The target is a VOC family protein from Mycobacteriaceae.

Target sequence: MDAVLYVVDLPRMVAFYHHALGLTLSRSDDRGADVAVAGSTLHLLRVPAEVAAEIVIADPPVRREETPIKLVVPVDDLADARRRIVEHGGVVDPPDFEWTWANTIRVDAVDPEGNVVQVAARQRH

Starting nanobody (VHH), numbered sequentially along the chain: EVQLQASGGGLVQPGGSLRLSCAASGIVSSIGAMSWYRQAPGKQREVVATIEPLGVTLYQDSVEGRFTISRDMAKNTVYLQMNSLKPEDTAVYFCNARVKGSPSTYYWGQGTQVTVSS

The two are predicted to dock like this:
Amino acid sequence: MDAVLYVVDLPRMVAFYHHALGLTLSRSDDRGADVAVAGSTLHLLRVPAEVAAEIVIADPPVRREETPIKLVVPVDDLADARRRIVEHGGVVDPPDFEWTWANTIRVDAVDPEGNVVQVAARQRH
Amino acid sequence: EVQLQASGGGLVQPGGSLRLSCAASGIVSSIGAMSWYRQAPGKQREVVATIEPLGVTLYQDSVEGRFTISRDMAKNTVYLQMNSLKPEDTAVYFCNARVKGSPSTYYWGQGTQVTVSS
């Protein structure tokens, strides 16, 4: 299943998903970008300038608490992902909030525009 | 700023029940998720249950089916109903609130002791 994410600051959001979360960038221009997520595509689409002018994005970002959807992104290592998320303008929940579920360890993070992204790493045997 | 007051702990026999309460006061309009954590002697503090702003509840595997988290929005209070208690549930229980901000801030209540012993 593919998803579309509308973004205000396209270069910043591309850097987050590509570099912080390690997703393969397959298309990028001034209107949008595509990143690969576990065999699916996340389409980042820049909102029109007149719409962007009406949107306020805080720095650090304010978590979007009431969005009824959460993206889940697999990563190789949570400690590295935490570092990269912070480096690229995101926020990650404290280690106390890590969950073990279905042989994975998971934690919620927030991208630079406030969207919740859960990162998940496989527990090794 | 948010203050959290937890209560309802005590001594109970295995198989018994307790209900914990955590009342929030101060600037409560920005509270998002509220959670219960516990810390047993010699162990790390761990999340037990969370209730998210949309009412979605999440539980640690070891308590799912036995514990129920709920929230009274009008009273800004979260509850933990603990049924079928086991000795391994013995711990100090803490409530936590995530407060919306740039970035979010987390506030902790004082702990309340739960002891499950025959």

All structures and effects on binding described here are computed predictions, not measurements.

## Step 1: position 98

The replacement R98->K in the binder's CDR3 is predicted to destabilize the complex. Arginine forms a salt bridge with target E65 and lies against target R63 despite their like charges, whereas the lysine variant cannot be placed reliably. Since lysine keeps the charge, arginine's reach or flat guanidinium group probably matters.

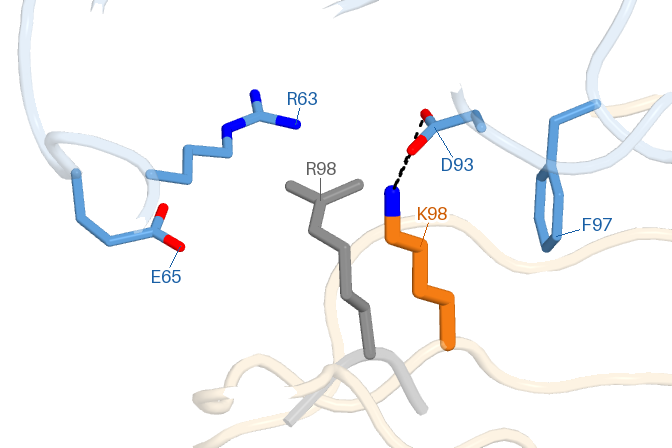
R98->K near target R63, E65, D93 and F97, with the old side chain gray, the new one orange and target residues blue. Throughout, dashed lines are the polar contacts of just the one model drawn; only those that persist from model to model count as bonds in the text.

## Step 2: position 102

S102->M, also in CDR3, gives a poorer predicted binder than the starting design. Serine hydrogen-bonds to the backbone of target P60. Methionine is bulkier and has no hydroxyl, which may explain why no convincing binding mode emerges.

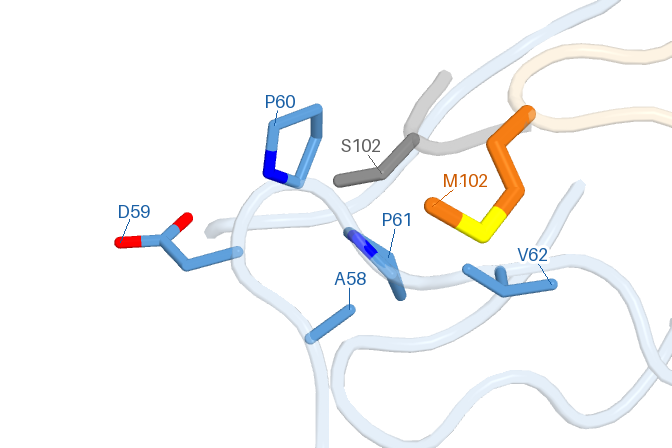
S102->M beside the target loop from A58 to V62.

## Step 3: position 106

With Y106->K in CDR3, the complex is predicted to be less stable. Tyrosine hydrogen-bonds to target D93 and rests against target P94 and F97. Lysine could in principle pair with the aspartate but offers no ring for packing, and the variant's placement is uncertain.

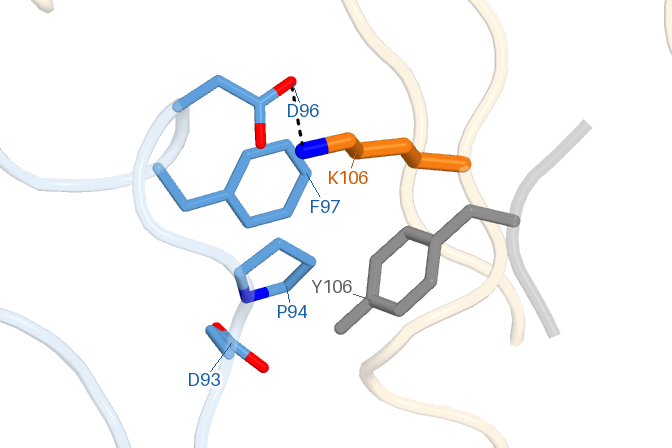
Y106->K with target D93, P94, D96 and F97.

## Step 4: position 103

The CDR3 replacement P103->E yields a poorer predicted binder. Proline sits against the nonpolar target residues P60 and V91, while the glutamate variant has no well-defined docking. A charge probably suits this patch badly, and the loop may also miss proline's rigidity.

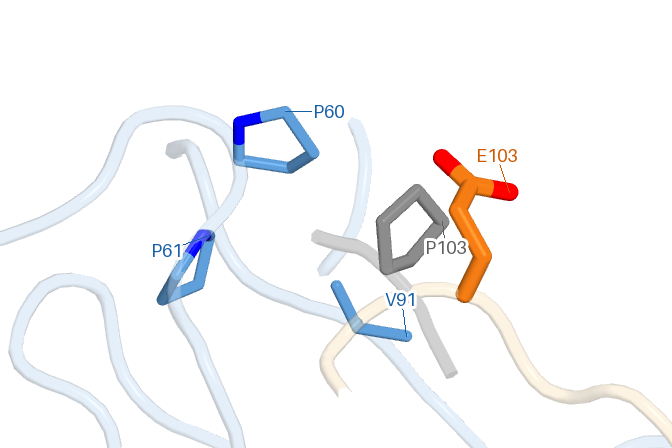
P103->E with target P60, P61 and V91.

## Step 5: positions 53 and 59

Together, P53->K and Y59->K in CDR2 are predicted to stabilize the complex, and both are carried forward. Where proline touched target E65, K53 lies along target E66 and forms a salt bridge, a plausible match for this acidic loop. K59 grazes target W99, whereas tyrosine had no consistent contact. Binder E52 also gains a salt bridge with target K70 and is no longer close to the like charge of target E65. The contributions of the two replacements cannot be separated.

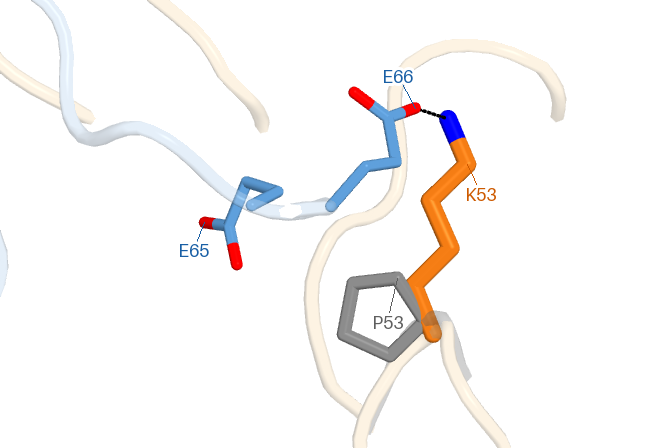
P53->K with target E65 and E66.

## Step 6: positions 98 and 102

Combining R98->G and S102->N gives a far poorer predicted binder than the best design so far. Glycine removes the side chain that paired with target E65, and asparagine alters the group that bonded to the backbone of target P60. Either or both could explain the lack of a reliable pose.

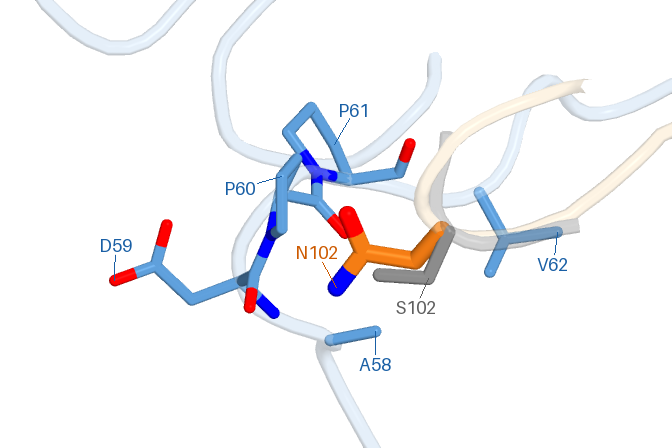
S102->N, laid onto the earlier design's pose, beside target A58 to V62.

## Step 7: position 103

P103->F is predicted to destabilize the complex greatly. Phenylalanine is nonpolar, like proline's partners, target P60 and V91, yet the variant finds no clear binding mode. Taken with step 4, this suggests that the site needs proline's compact shape or backbone constraint.

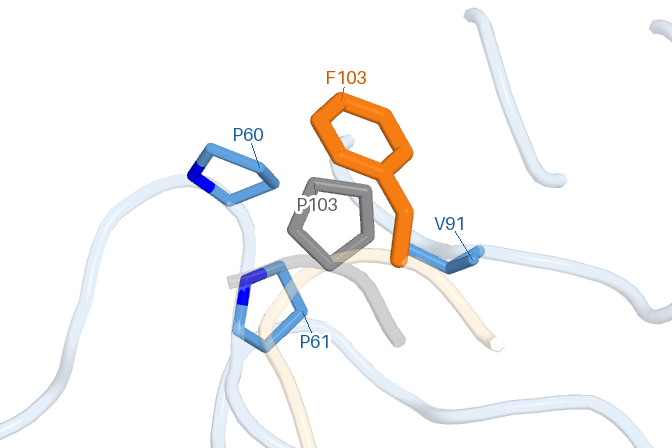
P103->F with target P60, P61 and V91.

## Step 8: position 32

In CDR1, G32->P makes a better predicted binder and is retained. Glycine only brushed target E65, whereas proline packs against it and may also stiffen the loop. Elsewhere, binder K59 settles against target W99 as binder V47 and L58 lose contact with it.

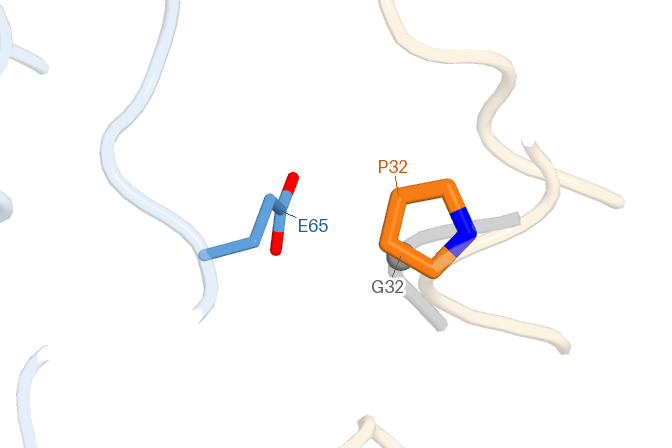
G32->P next to target E65.

## Step 9: position 32

P32->R produces a much poorer predicted binder. Arginine still touches target E65 but forms no salt bridge with it. Binder V47 replaces K59 against target W99 and gains a backbone hydrogen bond to target D96, against which binder R45 now packs. These contacts do not readily explain so large a decline; loss of proline's rigidity is one possibility.

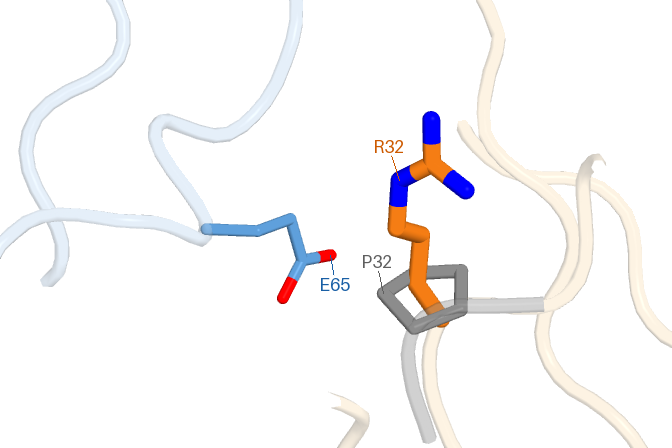
P32->R next to target E65.

## Step 10: position 54

The CDR2 replacement L54->V is predicted to stabilize the complex and joins the best design so far. Valine keeps leucine's contacts with target E66 and P68. Farther away, binder Y37 gains a hydrogen bond to the backbone of target D96, and binder N96 meets target F97 as binder V47 leaves it. The smaller side chain may let the whole nanobody seat differently.

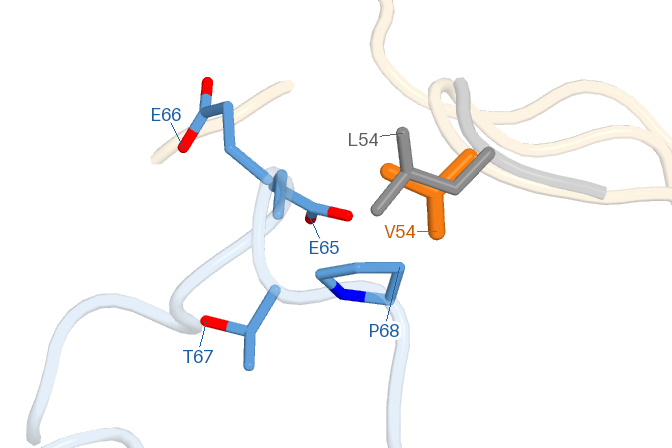
L54->V beside the target loop from E65 to P68.

## Step 11: positions 59 and 98

K59->R with R98->F is predicted to destabilize the complex severely. Lysine had rested on target W99 and arginine had paired with target E65, but the variant cannot be docked with confidence. Phenylalanine's inability to form that salt bridge is a likely cause, although K59->R may contribute.

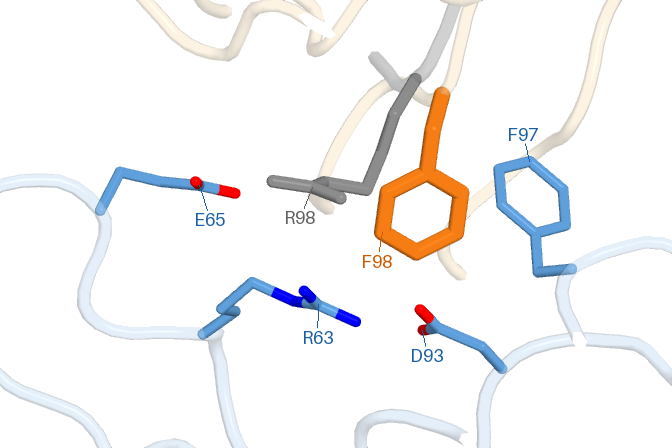
R98->F, laid onto the earlier design's pose, with target R63, E65, D93 and F97.

## Step 12: position 106

Repeated on the best design so far, Y106->K gives a far poorer predicted binder. As in step 3, the pose is uncertain. The intervening gains apparently cannot make up for tyrosine's hydrogen bond to target D93 and its packing against target P94 and F97.

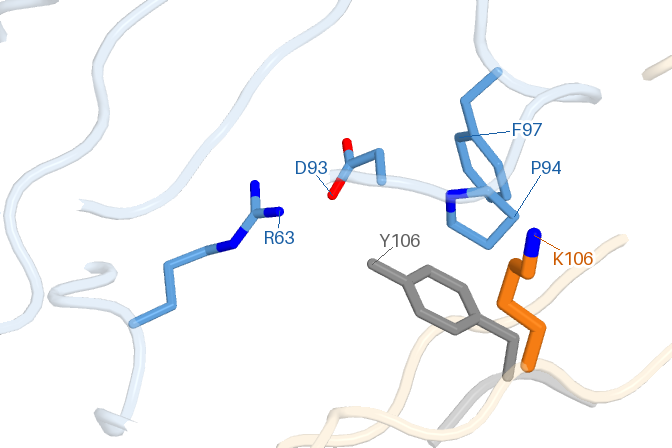
Y106->K, laid onto the earlier design's pose, with target R63, D93, P94 and F97.

## Step 13: positions 96 and 98

The CDR3 pair N96->G and R98->K is predicted to destabilize the complex strongly. No dependable pose remains, and glycine lacks the side chain that touched target F97. R98->K was already unfavorable alone, so the cost of N96->G is unknown.

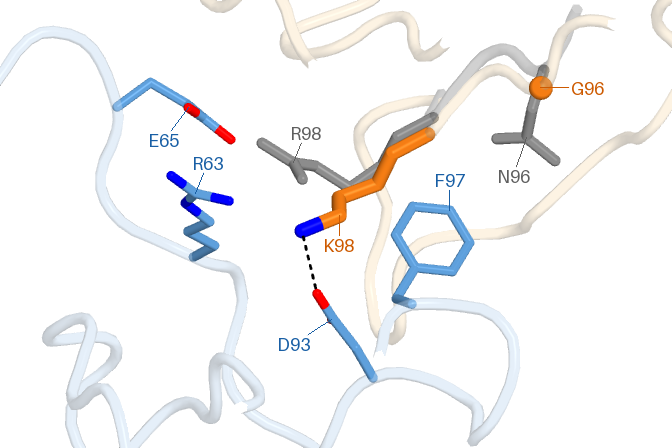
R98->K and N96->G with target R63, E65, D93 and F97.

## Step 14: positions 53 and 96

Introducing K53->R and N96->W results in a much poorer predicted binder. Arginine keeps the salt bridge to target E66 and also touches target E65. Tryptophan keeps the contact with target F97, which binder W108 now joins, but framework residue R45 loses its salt bridge to target D96. The added bulk may shift this side of the interface, though neither replacement is tested alone.

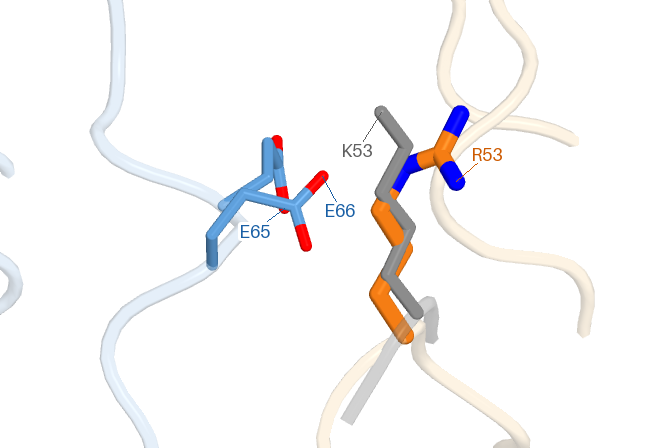
K53->R with target E65 and E66.

## Step 15: positions 32 and 58

With P32->F in CDR1 and L58->I in CDR2, the complex is predicted to be far less stable. Proline had packed against target E65, leucine had no persistent contact, and the variant's placement is unresolved. Losing proline would fit step 9, but an effect of L58->I cannot be excluded.

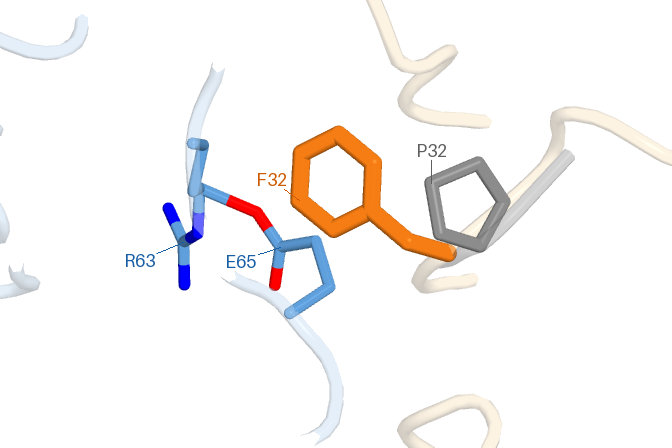
P32->F with target R63 and E65.

## The final design

The best design overall comes from step 10 and carries G32->P, P53->K, L54->V and Y59->K. It is a far better predicted binder than the starting nanobody, with a confidently modelled interface.

Final sequence: EVQLQASGGGLVQPGGSLRLSCAASGIVSSIPAMSWYRQAPGKQREVVATIEKVGVTLKQDSVEGRFTISRDMAKNTVYLQMNSLKPEDTAVYFCNARVKGSPSTYYWGQGTQVTVSS

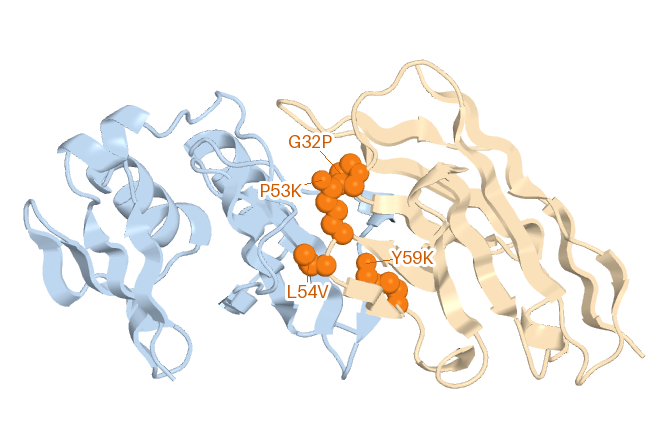
The final complex, with the target pale blue, the binder pale orange and side chains that differ from the start as orange spheres.

## What the target favors

In CDR3, the predictions favor keeping arginine at 98 to pair with target E65, serine at 102 to bond to the backbone of target P60, proline at 103 against target P60 and V91, and tyrosine at 106 to engage target D93, P94 and F97.

Along the target's E65 to P68 loop, they favor proline at binder position 32 and the compact valine at 54. Lysine at 53, paired with target E66, is favored in combination with lysine at 59, which rests on target W99. Binder E52 pairs with target K70, although it lies near target E65 and D108 in the final model. Framework residues Y37 and R45 hold target D96. These last three binder positions are never varied, so their importance is inferred from contacts alone.

The predictions argue against lysine at binder positions 98 or 106, methionine at 102, and charged or bulky replacements for the prolines at 32 and 103. Enlarging 53 and 96 together is also unfavorable. Although much of this site is acidic, positive charge alone appears insufficient, and each side chain also needs a shape that fits its position.